# Side-chain substitutions in a nanobody against a Phaeovulum DUF3572 protein

The starting design is a 114-residue nanobody that sits against a mostly helical surface of its target, a DUF3572 family protein from Phaeovulum. All structures and binding effects described here come from computation, not measurement.

Target sequence: MRIGQDTAEDLAASATIWLAGDPEIAGGFLSATGLAPEDLAQVAGDRGFLLAVLDYLLQRDDWVLAFARDQGIDPALPMLARQVLAGRAGMNWT

Starting nanobody: QVQLVESGGGLVQAGGSLRLSCAASGSIDDILAMGWYRQAPGKQRELVAAILDFDLIIYADSVKGRFTLSRDNAKNTVYLQMNSLKPEDTAVYYCNVRTYESYWGQGTQVTVSS

Numbering is sequential along each chain, not by an antibody scheme. The nanobody's framework residue L47 and CDR2 residues A50, L52 and I58 gather around the target's I17, while F54 and L56 cover the target stretch from P37 to A44. In CDR1, L32 lies against the target's G21 and P23. In CDR3, R98 and S102 make a salt bridge and a hydrogen bond, respectively, with the target's D70. The framework's E46 and D61 sit near acidic target residues.

Each design is compared with the working design, the best so far. Substitutions are always in the nanobody.

## I58F

I58 in CDR2 rests on the target's T16 and I17. Replacing it with phenylalanine is computed to be favorable, and this becomes the working design.

The ring keeps both contacts and adds the target's A13 and A44. A broad, flat side chain probably covers this largely nonpolar patch more completely. The gain comes despite the loss of R98's salt bridge and some contacts from L52 and L56.

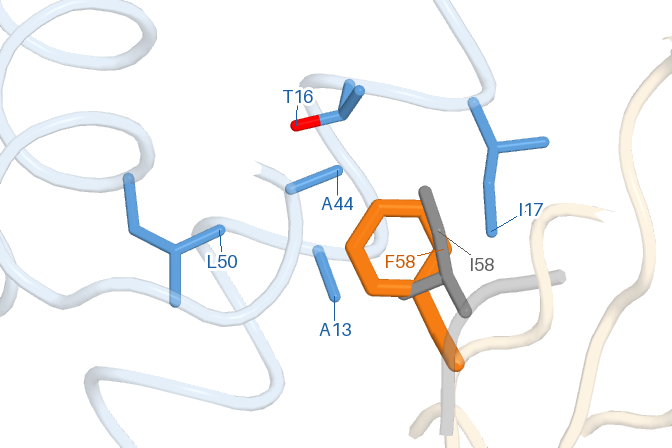
I58F beside target A13, T16, I17 and A44, with the old side chain in gray, the new one in orange and target residues in blue. Each close-up shows one of several predicted models, with close polar atoms joined by dashes; the text goes by what most predictions agree on, which may be fewer bonds.

## A50Y

A50, also in CDR2, touches the target's I17 with just a methyl group. Tyrosine here comes out behind in the prediction, so alanine stays.

No reliable binding pose emerges. With several nanobody side chains already around I17, there may be no room for another ring.

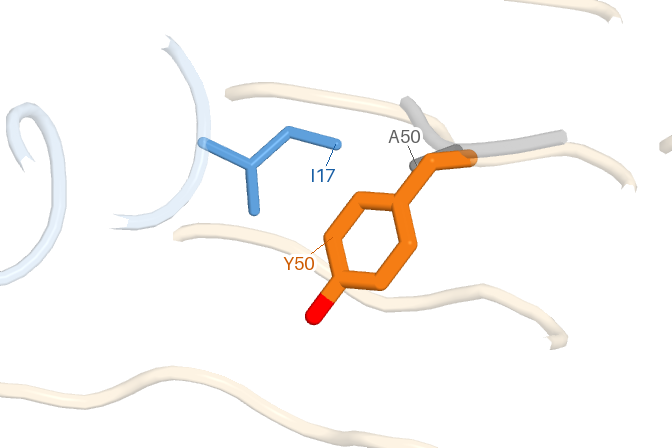
A50Y with target I17.

## F58Y + S102Q

F58 covers the target's A13, T16, I17 and A44, and S102 in CDR3 hydrogen-bonds to its D70. Adding a hydroxyl to the first and lengthening the second is predicted to be very harmful, and both are dropped.

The nanobody's placement becomes uncertain. The hydroxyl might be buried without a partner, or glutamine might overshoot D70, but this design cannot separate the two.

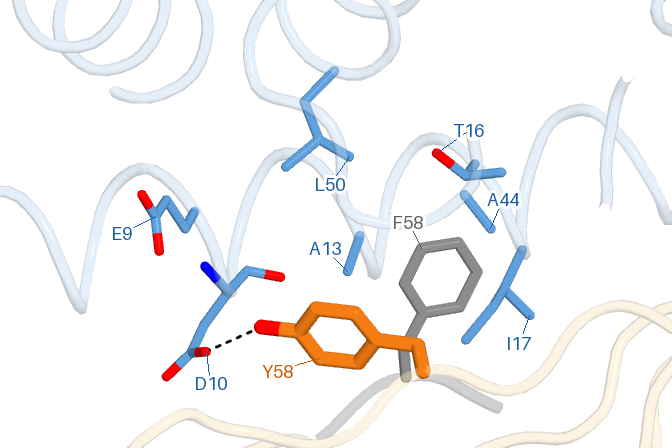
F58Y near target A13, T16, I17 and A44.

## L52F + F58T

L52 in CDR2 leans on the target's I17, which F58 also touches along with A13, T16 and A44. The pair, which moves the ring from position 58 to 52, comes out far behind in the prediction and is discarded.

There is no trustworthy pose to inspect. Threonine could leave the patch under position 58 exposed, and phenylalanine could crowd position 52.

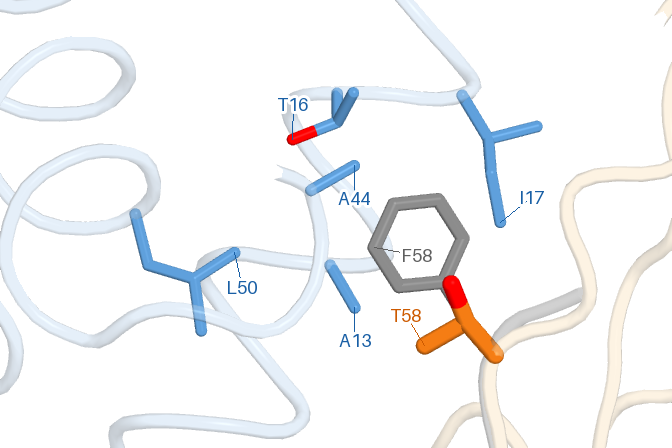
F58T laid onto the earlier design's pose, with target A13, T16, I17 and A44.

## L56V

In the working design, L56 of CDR2 contacts the target's A44. Shortening it to valine is predicted to be helpful, and V56 is carried forward.

Valine meets the target's L40 and A41 instead. Its compact, branched shape probably lets this part of the loop sit more snugly against the helix.

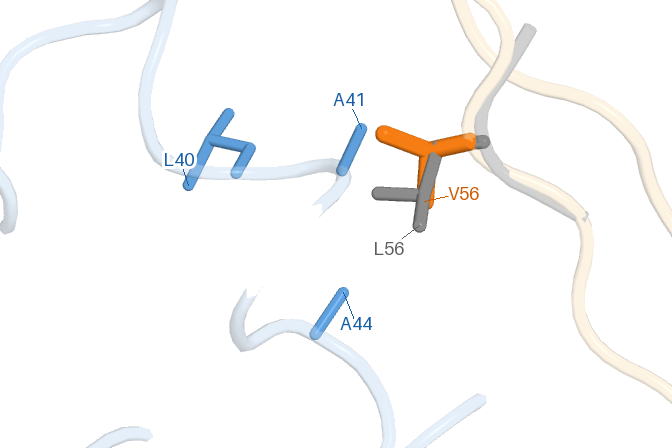
L56V with target L40, A41 and A44.

## R98Q + Y100I

In CDR3, R98 lies along the target's W18 and G21 and hydrogen-bonds to the W18 backbone, while Y100 rests on its P23. Glutamine and isoleucine together are computed to be unfavorable, and neither is kept.

Q98 contacts I17 and W18 without that hydrogen bond, and I100 forms a backbone-to-backbone bond with G21. Meanwhile, the nanobody's L47, L52 and F54 each lose a nonpolar contact, which may outweigh the gains.

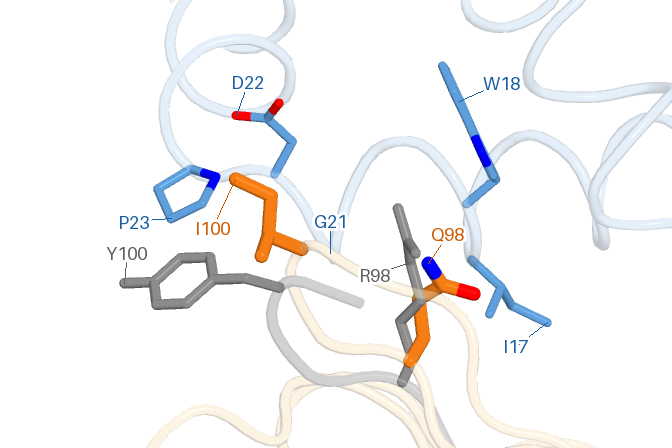
R98Q + Y100I near target I17, W18, G21 and P23.

## L32Y + S102D

L32 in CDR1 sits against the target's G21, and S102 hydrogen-bonds to its D70. This combination is predicted to be strongly harmful, so the working design stands.

The complex has no dependable pose. Aspartate would face another negative charge, and tyrosine may be too bulky so near the target backbone. Either could be responsible.

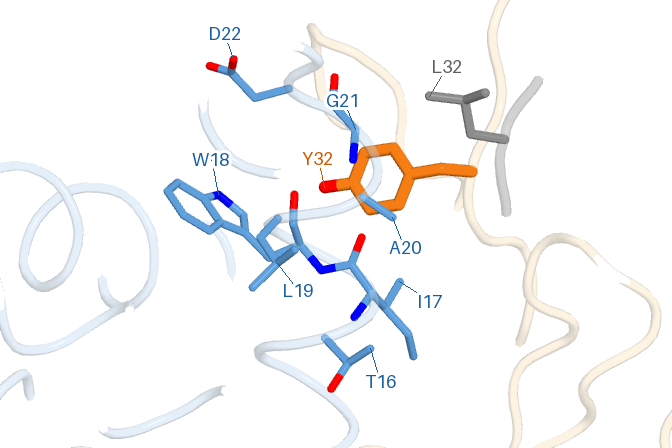
L32Y laid onto the earlier design's pose, with target residues T16 through D22.

## F58V

F58 spans the target's A13, T16, I17 and A44. Valine in its place is computed to be highly unfavorable, and phenylalanine stays.

The prediction fails to settle on a binding arrangement. Valine is also hydrophobic, so the likely problem is that it is too short to bridge the patch.

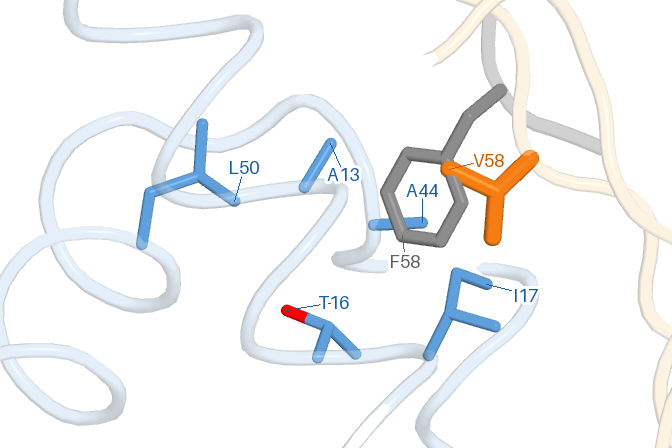
F58V with target A13, T16, I17 and A44.

## R98P + Y100K

R98 contacts the target's W18 and G21 and bonds to the W18 backbone, and Y100 touches its P23. With proline and lysine at these positions, the design comes out ahead in the prediction and becomes the working design.

P98 lies against I17 and G21, and K100 against D22. The nanobody's Y37 also gains contact with the target's S14, and V56 with A44, though a few contacts elsewhere disappear. Proline may stiffen CDR3, and lysine may suit the acidic surroundings, although no salt bridge appears. The credit belongs to the pair.

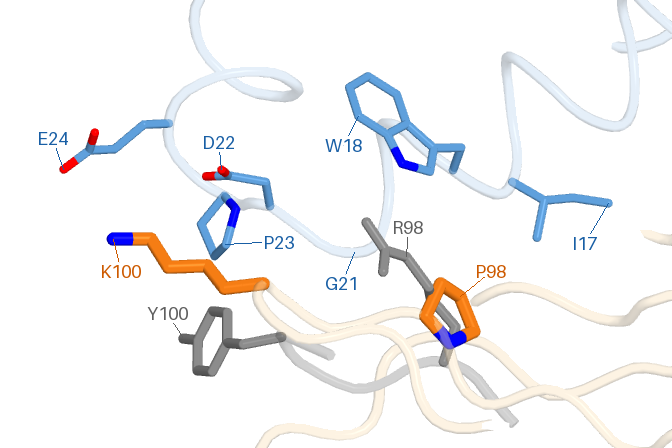
R98P + Y100K near target I17, W18, G21, D22 and P23.

## F58V with P98 and K100 in place

With the new CDR3, F58 still covers the target's A13, T16, I17 and A44. Valine on this background falls far behind in the prediction and is rejected.

This time there is a pose, in which V58 only grazes A44. The nanobody's V56 and K100 lose contacts too, and E46 ends up near the like-charged target D10. The ring apparently helps to seat its neighbors.

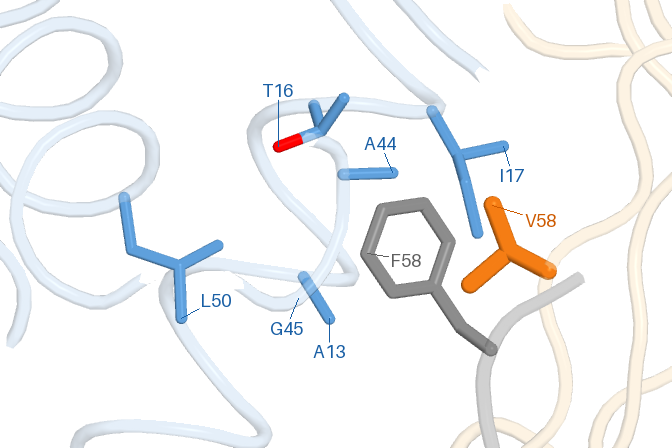
F58V near target A13, T16, I17, A44 and G45.

## V56L

V56 now touches the target's L40, A41 and A44. Restoring the original leucine is predicted to be very harmful, so valine remains.

Leucine keeps only A44, and E46 again approaches the target's D10. This agrees with the earlier comparison: the longer side chain makes less contact, probably because it fits the helix surface poorly.

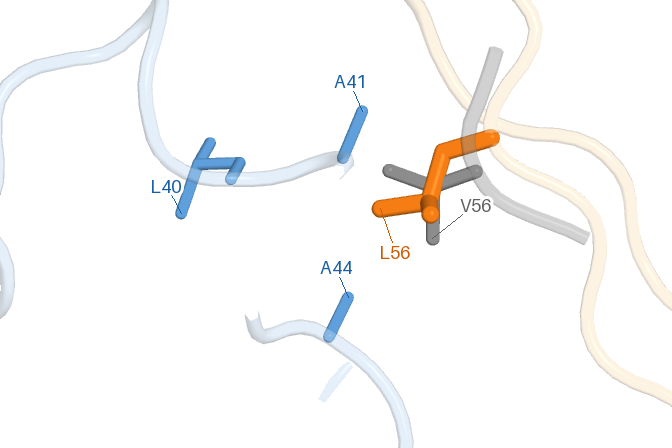
V56L with target L40, A41 and A44.

## L32V

At this stage, L32 only brushes the target's A20. Valine is computed to be favorable and joins the working design.

V32 makes fuller contact with A20, while L52 gives up its own contact there. A shorter side chain may let CDR1 come closer to the small residues at this end of the target helix.

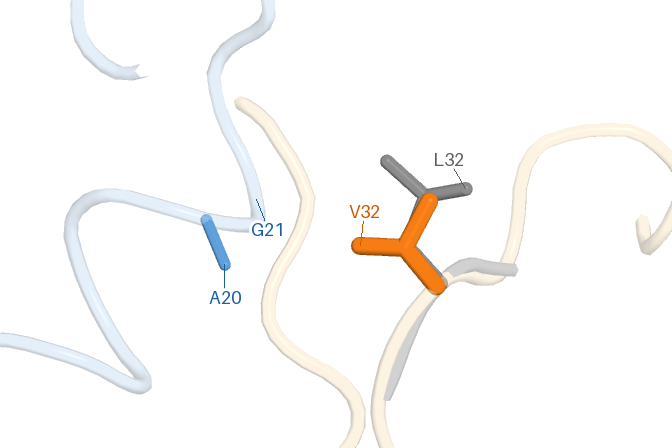
L32V with target A20 and G21.

## S102D

S102 donates a hydrogen bond to the target's D70. Aspartate, now tried alone, comes out far behind in the prediction, and serine is retained.

D102 still touches D70, but two negative charges now meet where the hydrogen bond was, and the nanobody's W104 loses its D70 contact. Repulsion is the likely cause. It could also account for the L32Y + S102D result, so the effect of tyrosine at 32 remains unknown.

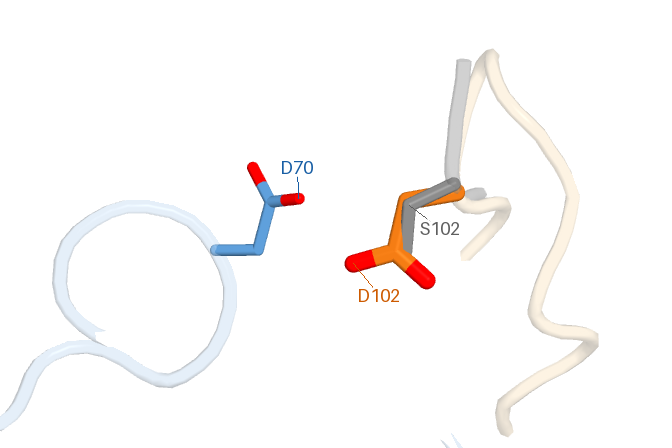
S102D with target D70.

## F58I

F58 rests on the target's A13, T16, I17 and A44. Returning to the starting isoleucine is computed to be strongly unfavorable, leaving the working design unchanged.

I58 makes only glancing contact with A13, T16 and I17, and misses A44. Like valine, it seems to lack the reach of the ring.

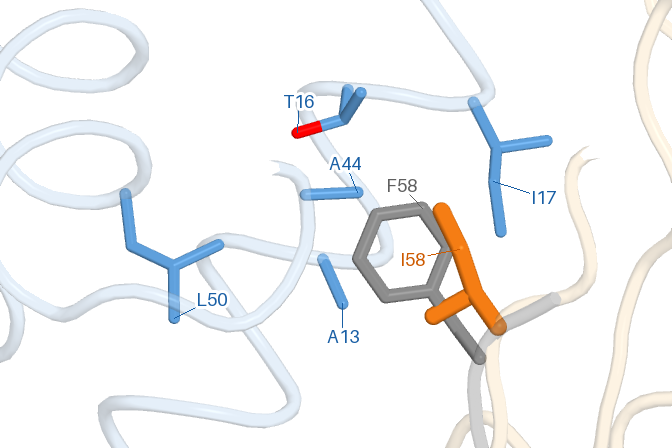
F58I with target A13, T16, I17 and A44.

## F58W

Here F58, on the same four target residues, gives way to the larger tryptophan. The prediction puts this design far behind, and it is set aside.

The pose shifts, and W58 meets the target's D10 and A13 instead of spanning the patch. The nanobody's V32, Q44 and L52 all lose contacts. The double ring is probably too large, which suggests an upper as well as a lower size limit.

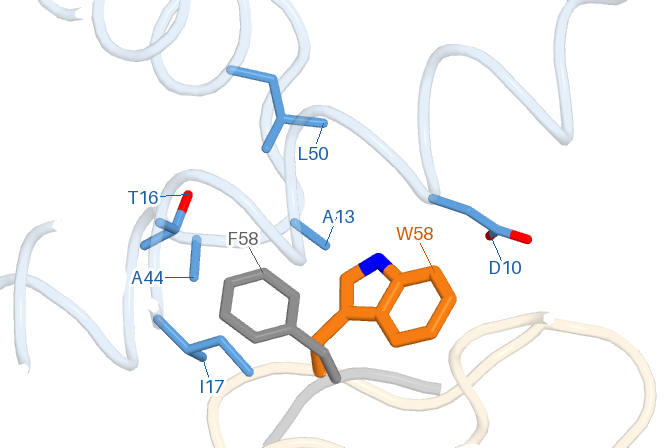
F58W near target D10, A13, T16, I17 and A44.

## F54I

F54 in CDR2 lies against the target's P37. Isoleucine is predicted to be harmless but no better, so the working design keeps phenylalanine.

I54 contacts the target's L40 instead, while V56 loses L40 and L52 loses I17. The rearranged contacts apparently balance out, so an aromatic ring does not seem essential here.

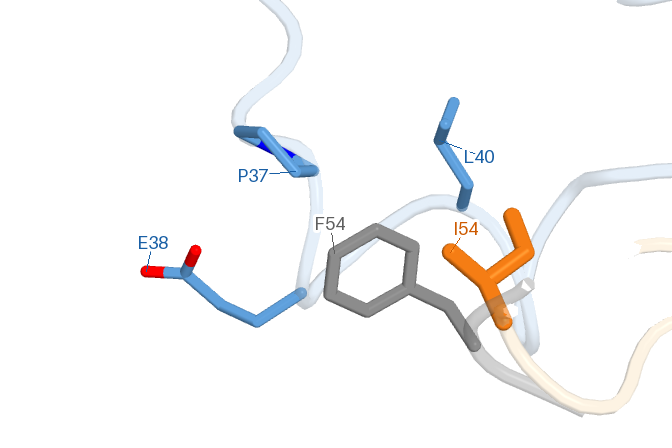
F54I with target P37, E38 and L40.

## L52K

L52 is part of the nonpolar cluster around the target's I17. Lysine is computed to be highly unfavorable and is not adopted.

No convincing pose remains. The target is acidic overall, but this spot is hydrophobic, and burying a charge without a partner is probably costly.

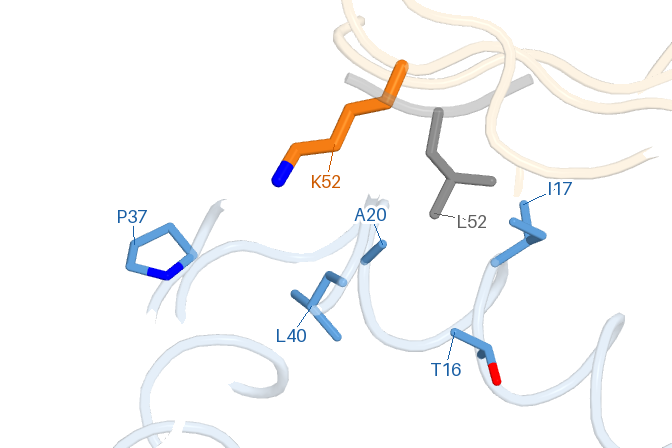
L52K near target I17, A20, P37 and L40.

## D55F + P98S

D55 in CDR2 hardly reaches the target's A41, and P98 sits against its I17. Together, the substitutions are predicted to be very harmful, and both are dropped.

F55 makes contact with A41, and S98 touches I17 and hydrogen-bonds to its backbone. However, the nanobody's Y37, Q44 and L52 lose contacts with the target's Q71, I73 and I17, respectively, and E46 nears D10. The local gains may come at the expense of the overall fit, but neither substitution can be singled out.

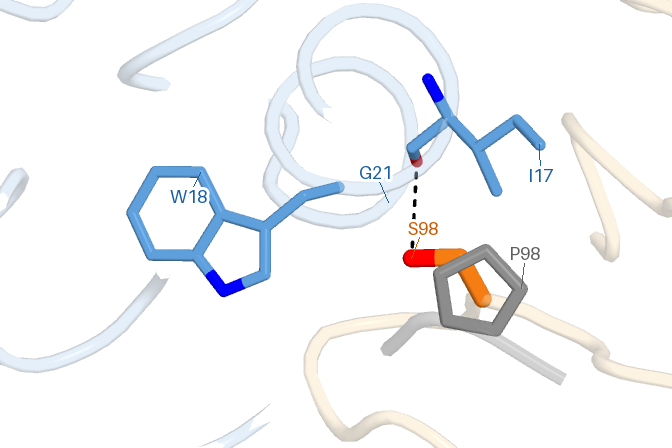
P98S with target I17, W18 and G21.

## Y59D

Y59, at the end of CDR2, has only a marginal contact with the target's D10. Aspartate comes out far behind in the prediction, so tyrosine stays.

D59 has no lasting target contact, and the pose shifts: V32 leaves the target's A20, Q44 leaves I73, and E46 approaches D10. Losing so faint a contact does not explain the result. Added negative charge near the acidic target surface, or lost support within the nanobody, might.

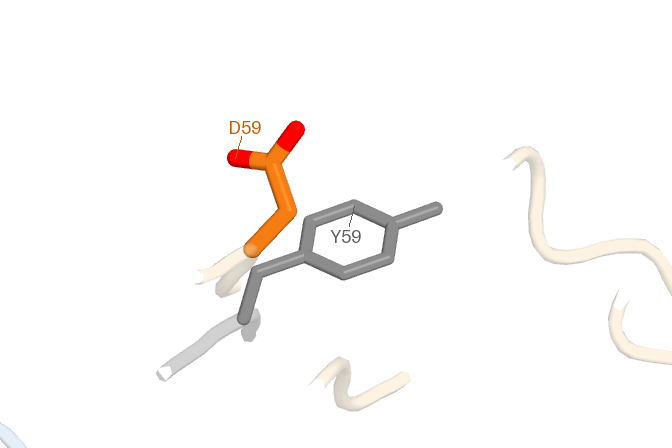
Y59D, with no target residue close enough to be drawn.

## The final design

The best design overall carries L32V + L56V + I58F + R98P + Y100K. It comes out far ahead of the start in the prediction, with a confidently modelled interface.

Final nanobody: QVQLVESGGGLVQAGGSLRLSCAASGSIDDIVAMGWYRQAPGKQRELVAAILDFDVIFYADSVKGRFTLSRDNAKNTVYLQMNSLKPEDTAVYYCNVPTKESYWGQGTQVTVSS

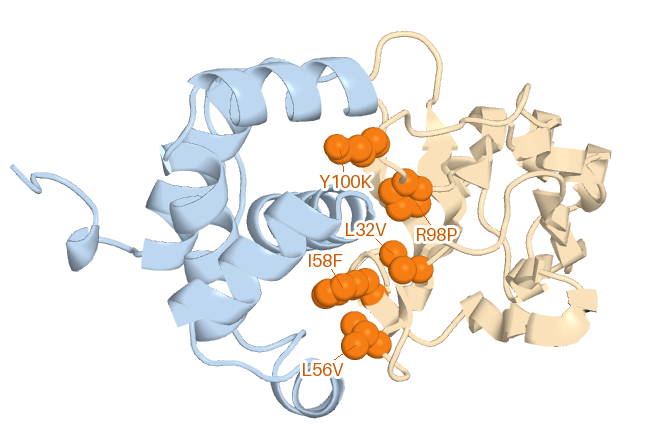
The whole final complex, with the target in pale blue, the nanobody in pale orange and the side chains that differ from the start as orange spheres.

## What this target wants from a binder

The predictions favor a closely fitted nonpolar surface centered on the target's I17, supplied by the nanobody's L47, A50, L52, F58 and P98. Position 58 has the clearest preference: phenylalanine spans the target's A13, T16, I17 and A44, where valine and isoleucine seem too small and tryptophan too large. Position 50 looks best kept small, and 52 nonpolar.

Around that center, the predictions prefer valine to leucine at 56, against the target's L40 and A41, and at 32, against its A20. Position 54 accepts either phenylalanine or isoleucine. In CDR3, P98 and K100 are favored as a pair, with the lysine beside the target's D22. The target's D70 is served by neutral hydrogen-bond donors, S102 and W104.

The predictions argue against extra bulk at 50, a charge at 52, and aspartate at 59 or 102. They also discourage local gains that cost contacts across the rest of the interface.